The target is a DRTGG domain protein from unclassified Candidatus Hydrogenedentes.

Target sequence: MMKLTALMNDLGFRILVPACGADREIRRIYAGDRMSDLLSAASEDTLVITHVANQSIIRLIELMDLPAVCFLNGLQPDTGTLDAARTANTCLMSSPLEMYETCGRFHELLNKEQEGPRHV

Starting antibody Fv, with residues marked HC (heavy chain) or LC (light chain) and numbered sequentially along each: VH: EVKLVESGGGLVKPGGSLKLSCAASGFTFSSQRMSWVRQTPEKRLEWVVSISPLGFSAYLDSVKGRFTVSRDNARNILYLQMTSLRSEDTAMYFCARDFRDEKKYARLMDVWGAGTSVTVSS VL: DVLMTQTPLSLPVSLGDQASISCRSSQTRLNSNIKITPDWFLQKPGQSPKLLIYKVSNRFSGVPDRFSGSGSGTDFTLKISRVEAEDLGVYYCFQYKKFPHTFGGGTKLEIK

A model of the two together, with the target as the first chain:
Amino acid sequence: MMKLTALMNDLGFRILVPACGADREIRRIYAGDRMSDLLSAASEDTLVITHVANQSIIRLIELMDLPAVCFLNGLQPDTGTLDAARTANTCLMSSPLEMYETCGRFHELLNKEQEGPRHV
Amino acid sequence: EVKLVESGGGLVKPGGSLKLSCAASGFTFSSQRMSWVRQTPEKRLEWVVSISPLGFSAYLDSVKGRFTVSRDNARNILYLQMTSLRSEDTAMYFCARDFRDEKKYARLMDVWGAGTSVTVSS
Amino acid sequence: DVLMTQTPLSLPVSLGDQASISCRSSQTRLNSNIKITPDWFLQKPGQSPKLLIYKVSNRFSGVPDRFSGSGSGTDFTLKISRVEAEDLGVYYCFQYKKFPHTFGGGTKLEIK
């Protein structure tokens, strides 16, 4: 698990909506594009990685108490989505990378954060 | 003082309809998620539906297509339109504030109304 | 759906006794995508439910310190260190991490 601000600093992706309020802890990453799967898999400790940048993501933001959403391929959501995220205190960011590489970056960071002292 | 007052319950035959209301005061209603929770005669509690500030909703599967939640943010009223009522819908219906506490990182059903009774019987 | 199973269904006590109520979620370790952190409610006779404990172990404002919550994984417990008459009623555990949100079946705390 890792603080959202530390994740954002280490990733260097473009910040579309900055985090407001208390620094959230990220315990899980979920990557996917099917809204029914997102609604069943995400929670208040889940950073969501998705291609879904249209207005349907607002439903997820409004219902799931998400700390953050990371879009892919430099995707930019519309103003309505930005406004909904600001009101919900959900951070939005945009990765310039494709799904596989974006997920890889997050996976490496969360694994490094969870490593204890090395045994060698 | 935060207050929620339900109304619109009553006796209705199977297949019938009712519209419940919940009048809210003492807080900024338009910024809050709201929920309906029902209590069966056997004293089981069931979450029925939640509605976000912008009107997005999620429903208990057994009521999908029959119940519609809505809100009038100008009048501070939450509604539950119930149609195609069944005997298993018989319950006390509570309106609850579904408050997000950003400091505690918690979503709290911190305020409930006293409930309105719905009986579905021949 | 995440099922919340409470035991016992009825818990007769004498005033001053310690009481312990159990709640188990149906989510398995192999399928634990989301950590369940239940809340606890008390419904006194003739009243609506009231929040007691949130996120496993945190007492809500105004709740006496004789109430404590604990647990992890799928097993959660509410304890009352010294039961008072005002504590009688039905206790419910509740999860909101997955839709549909679900309550336990209830545990009635009553006098022997």

Every structure here, and every rise, fall or tie in binding, is a computed estimate rather than a measurement.

## Tryptophan at HC 56

Is the target predicted to be bound less tightly after HC F56->W? Yes, less tightly. In CDR-H2, the phenylalanine lies against the target's helical residues I58, R59, E62 and L63. Tryptophan keeps only I58 and R59, suggesting that its larger ring fits this surface poorly. HC Y105 also reaches target A22 but loses its hydrogen bond to R24. The starting design remains the reference, the best so far.

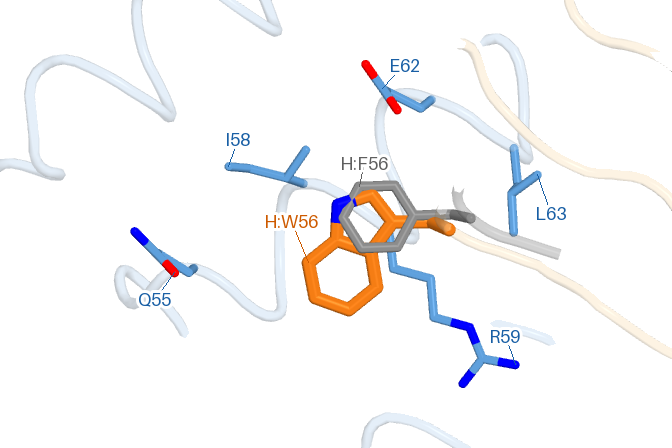
HC F56->W beside target I58, R59, E62 and L63, with the old side chain gray, the new one orange and target residues blue. Here and below, any dashes link polar atoms that lie close in one sampled model; the description keeps to bonds found in a majority of the models.

## Histidine at HC 105

Is the HC Y105->H variant predicted to be the better binder? Yes, it is. The CDR-H3 tyrosine rests on target R24 and hydrogen-bonds to it. Histidine gives up that bond but stays against R24, touches A22 and hydrogen-bonds to the backbone of D23. Elsewhere, HC E102 meets target N89 and LC Y96 hydrogen-bonds to E44. The smaller polar ring may let the binder settle closer, and this variant becomes the reference.

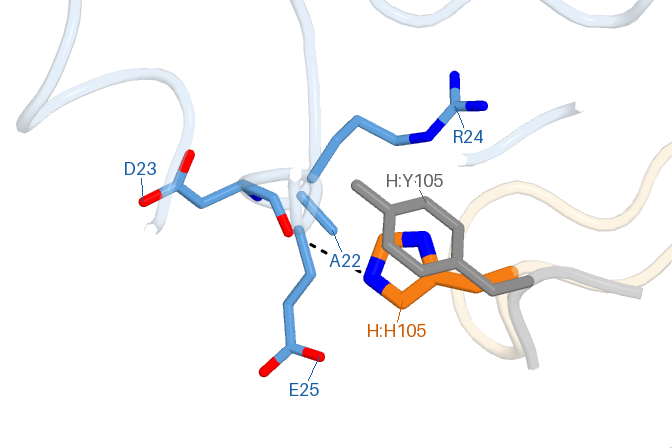
HC Y105->H with target A22, D23 and R24.

## Isoleucine at HC 56

Does HC F56->I make this a weaker binder in the model? No, binding is about the same. Isoleucine loses target I58 but still covers R59, E62 and L63. HC L54 loses its backbone hydrogen bond to E62 while reaching A84, and HC A58 meets L63. A compact hydrophobic side chain seems sufficient here, aromatic or not. The reference keeps phenylalanine.

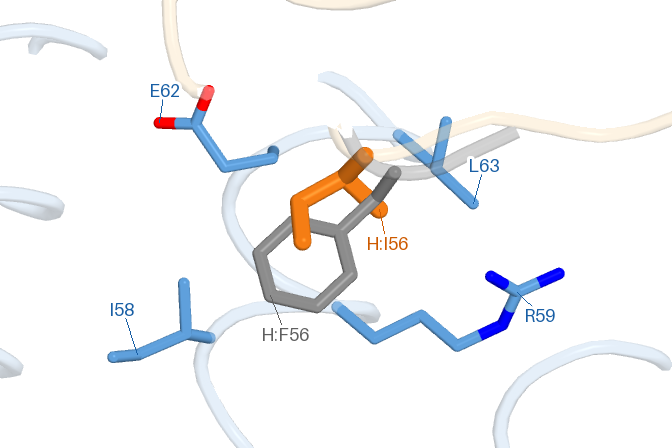
HC F56->I with target I58, R59, E62 and L63.

## Glutamate at LC 35

Should we expect the target to be held less tightly after LC K35->E? No, about equally tightly. This CDR-L1 lysine sits against target R27, a loop residue of like charge, and glutamate turns the pairing into a salt bridge. That looks helpful, but exposed charges are screened by water and may count for little. The mutation is not kept.

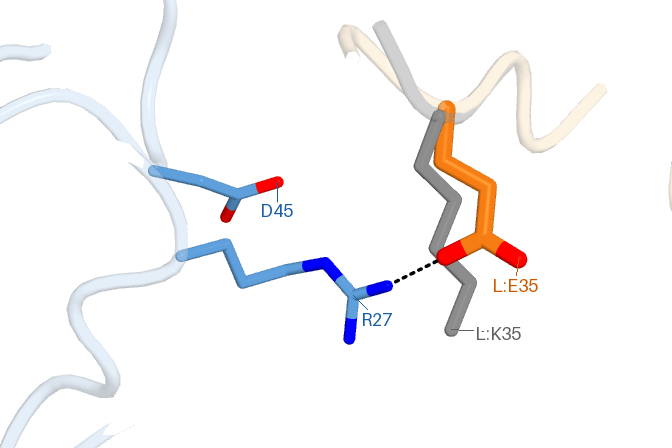
LC K35->E with target R27 and D45.

## Histidine at HC 53

Does HC P53->H give the better predicted binder? No, a worse one. The CDR-H2 proline only grazes target E62. Histidine hydrogen-bonds to that glutamate, but HC S52 and the backbone of HC L54 both lose their bonds to it. The ring probably disrupts more than it adds, and the reference stands.

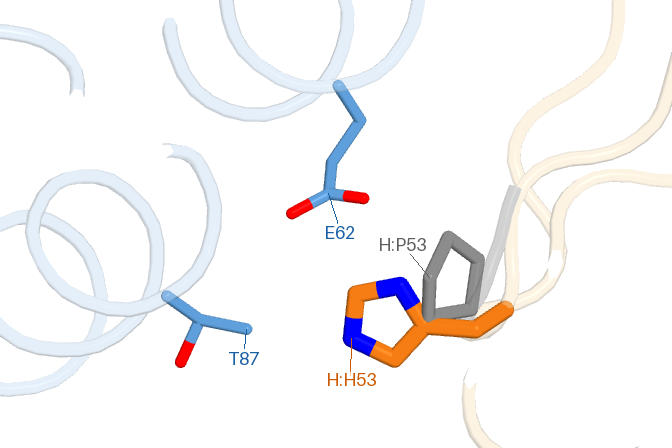
HC P53->H with target E62 and T87.

## Aspartate at HC 52

Is HC S52->D expected to weaken the binder? Yes, greatly. The CDR-H2 serine nestles against target E62 and hydrogen-bonds to it. The variant cannot be placed reliably on the target, so its contacts are unknown. Aspartate would plausibly put a negative charge beside the glutamate while removing a hydrogen-bond donor. Serine stays.

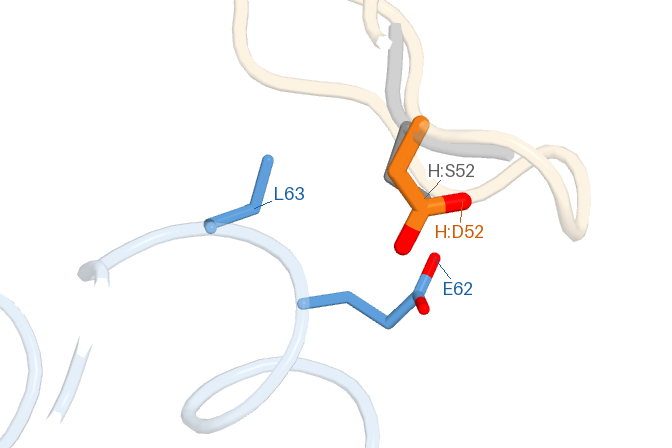
HC S52->D, laid onto the reference's pose, with target E62 and L63.

## Asparagine at HC 52

Is the modelled grip on the target looser after HC S52->N? Yes, far looser. Again no trustworthy binding arrangement emerges. Asparagine is neutral and can donate hydrogen bonds, so charge alone cannot account for both results at this position. More likely, the space beside target E62 calls for a short side chain bearing a hydroxyl. The reference is unchanged.

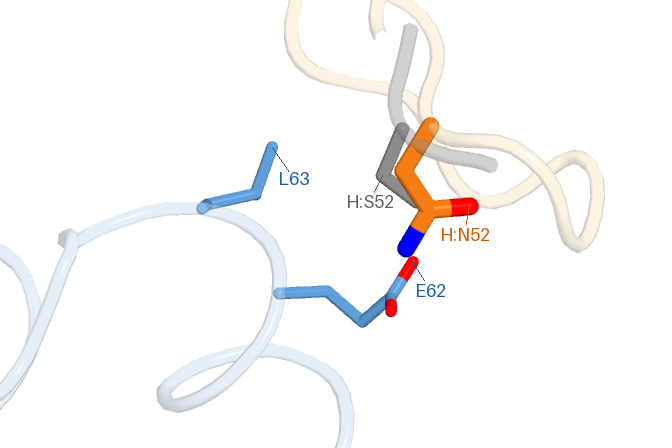
HC S52->N, laid onto the reference's pose, with target E62 and L63.

## Phenylalanine at HC 33

Is the HC R33->F variant predicted to bind better? No, far worse. In the reference, this CDR-H1 arginine leans on target L63 and hydrogen-bonds to the backbone of E62 and L63. Phenylalanine touches both but cannot donate such bonds. HC R100 and HC R107 take up bonds to that backbone, while HC R100 loses its salt bridge to E44. The original arginine's polar anchoring seems hard to replace, and it stays.

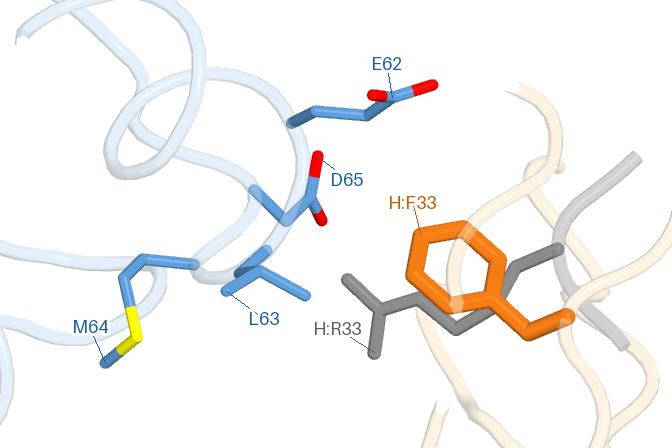
HC R33->F with target E62, L63, M64 and D65.

## Asparagine at HC 107

Does HC R107->N make for a weaker binder in the calculations? Yes, much weaker. The CDR-H3 arginine lies against target D65 and forms a salt bridge with it, whereas the shorter, neutral asparagine manages only a hydrogen bond. HC R100 also loses its bridge to D65, and HC H105 its bond to D23. Both reach and charge appear to matter at this acidic loop residue, and the reference keeps arginine.

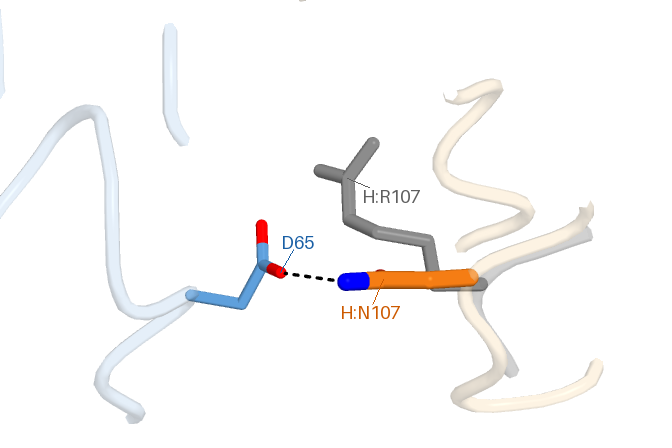
HC R107->N with target D65.

## Lysine at HC 53

Is the target expected to be bound less tightly after HC P53->K? No, more tightly. Where proline hardly reaches target E62, lysine lies along it and forms a salt bridge, then extends to touch and hydrogen-bond with helical T87. Unlike histidine, it leaves the bonds from HC S52 and HC L54 intact, perhaps because its flexible chain can bend around them. This variant becomes the reference, carrying both HC H105 and HC K53.

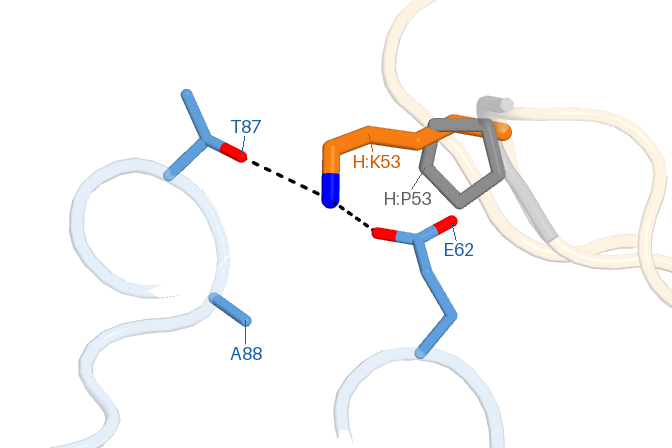
HC P53->K with target E62, T87 and A88.

## Threonine at HC 52

Does the HC S52->T variant come out as the better predicted binder? No, it is comparable. Threonine preserves the hydrogen bond to target E62 and adds contact with L63, although HC F56 loses touch with L63 and HC K53 no longer lies against E62. The tie supports the idea that a small hydroxyl side chain is what counts. Serine is retained.

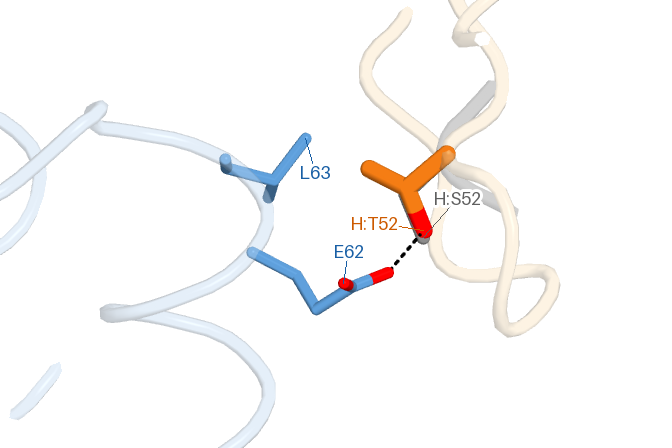
HC S52->T with target E62 and L63.

## Aspartate at LC 33

Does LC N33->D weaken predicted binding? No, it is essentially unchanged. The CDR-L1 asparagine just brushes R28, on a target strand. Aspartate rests against that arginine, as LC I34 now does, but no salt bridge forms despite the opposite charges. The added contact brings no evident benefit, and the reference stands.

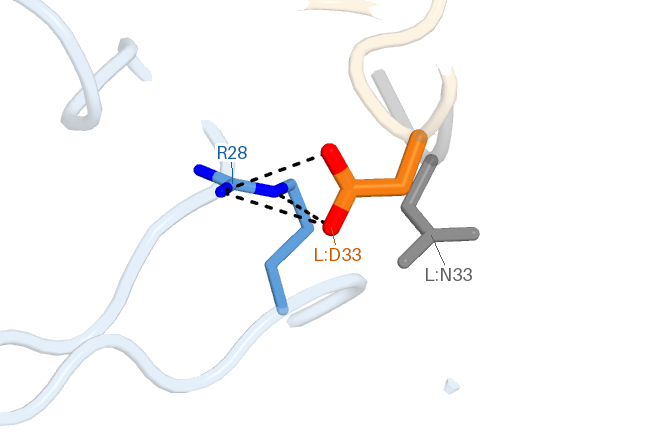
LC N33->D with target R28.

## Histidine at LC 31

Is the target held less tightly in the model after LC N31->H? No, about as tightly. Neither asparagine nor histidine makes lasting contact with the target from this CDR-L1 position, which probably explains the tie. Elsewhere, HC R33 gains a salt bridge to target D65 and LC I34 touches R28, without tipping the balance. The mutation is set aside.

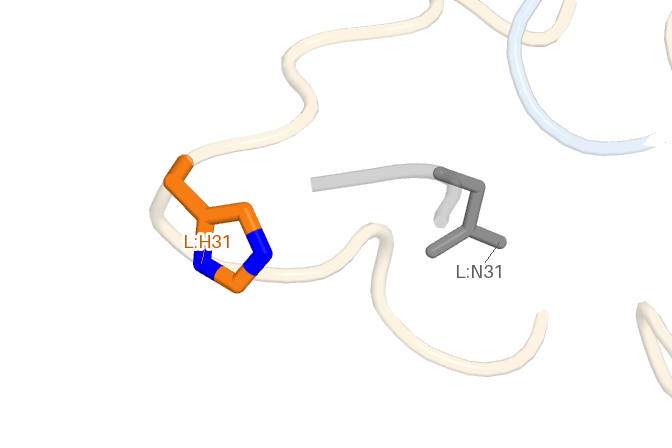
LC N31->H, with the reference laid onto the variant's pose and no target residue near enough to draw.

## Arginine at LC 35

Is LC K35->R predicted to give the better binder? No, a similar one. Arginine sits against target R27 just as lysine does, with the same meeting of positive charges. The interface is effectively as before, and the reference keeps lysine.

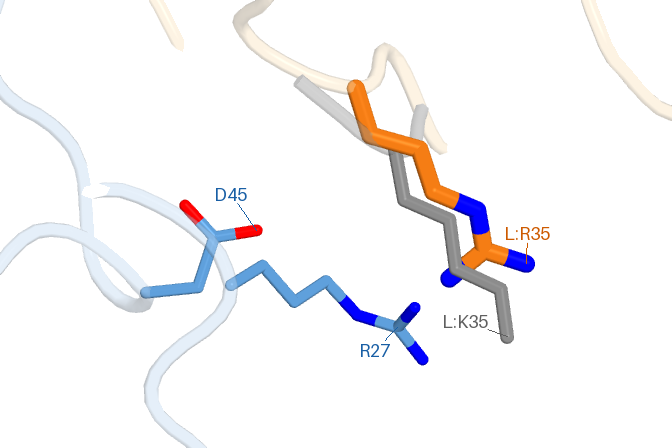
LC K35->R with target R27 and D45.

## Phenylalanine at LC 35

Is the binder expected to be weaker with LC K35->F? No, binding stays about level. Phenylalanine keeps the contact with target R27 and removes the like-charge pairing, while HC R33 picks up a salt bridge to D65. With acidic, basic and aromatic residues all faring alike, this position seems to contribute little. The mutation is not carried forward.

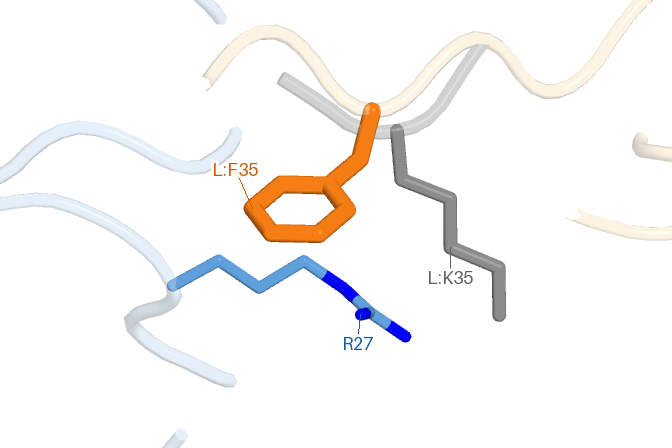
LC K35->F with target R27.

## Histidine at HC 33

Is the target predicted to be bound less tightly after HC R33->H? Yes, much less tightly. Histidine scarcely reaches target E62, and arginine's backbone bonds to E62 and L63 disappear. HC K53 loses its bond to T87 and HC F56 its contact with L63; new bonds from HC H105 and HC R107 do not make up the difference. As with phenylalanine, a ring seems unable to replace arginine's long, hydrogen-donating side chain. The reference stands.

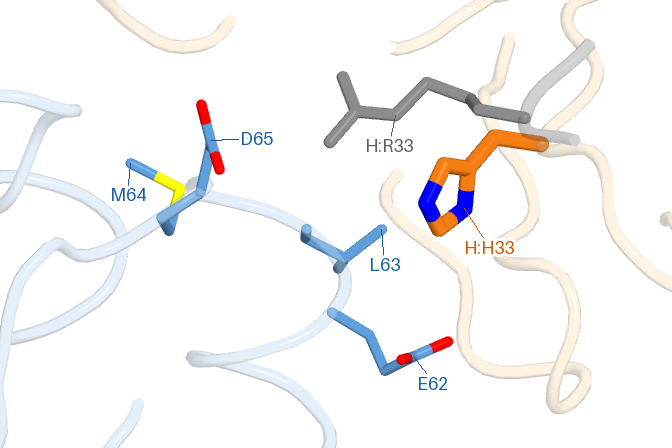
HC R33->H with target E62, L63, M64 and D65.

## What the target wants

The best design combines HC Y105->H and HC P53->K. It has a confidently modelled interface and is predicted to bind far better than the starting design.

Its sequence is: VH: EVKLVESGGGLVKPGGSLKLSCAASGFTFSSQRMSWVRQTPEKRLEWVVSISKLGFSAYLDSVKGRFTVSRDNARNILYLQMTSLRSEDTAMYFCARDFRDEKKHARLMDVWGAGTSVTVSS VL: DVLMTQTPLSLPVSLGDQASISCRSSQTRLNSNIKITPDWFLQKPGQSPKLLIYKVSNRFSGVPDRFSGSGSGTDFTLKISRVEAEDLGVYYCFQYKKFPHTFGGGTKLEIK

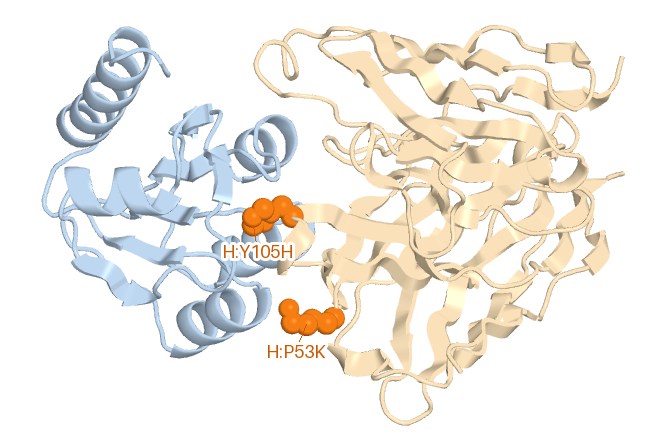
The whole final complex, with the target pale blue, the binder pale orange and side chains that differ from the start as orange spheres.

The predictions favor an interface centered on target E62, L63 and D65. They call for arginine at HC 33 to hold the backbone of E62 and L63, serine or threonine at HC 52 to hydrogen-bond with E62, and lysine at HC 53 to span E62 and T87. HC 56 suits phenylalanine or isoleucine against the helix, HC 107 suits arginine paired with D65, and HC 105 does better with histidine than tyrosine beside A22, D23 and R24.

In the final model, HC R100 and LC K97 also form salt bridges with target E44, and LC F99 covers L63 and M64, though none of these is tested by mutation. LC 31, 33 and 35 tolerate every replacement tried, with no predicted gain.

The predictions argue against phenylalanine or histidine at HC 33, aspartate or asparagine at HC 52, histidine at HC 53, tryptophan at HC 56 and asparagine at HC 107. Around E62, they favor adding contacts that leave the existing hydrogen bonds in place.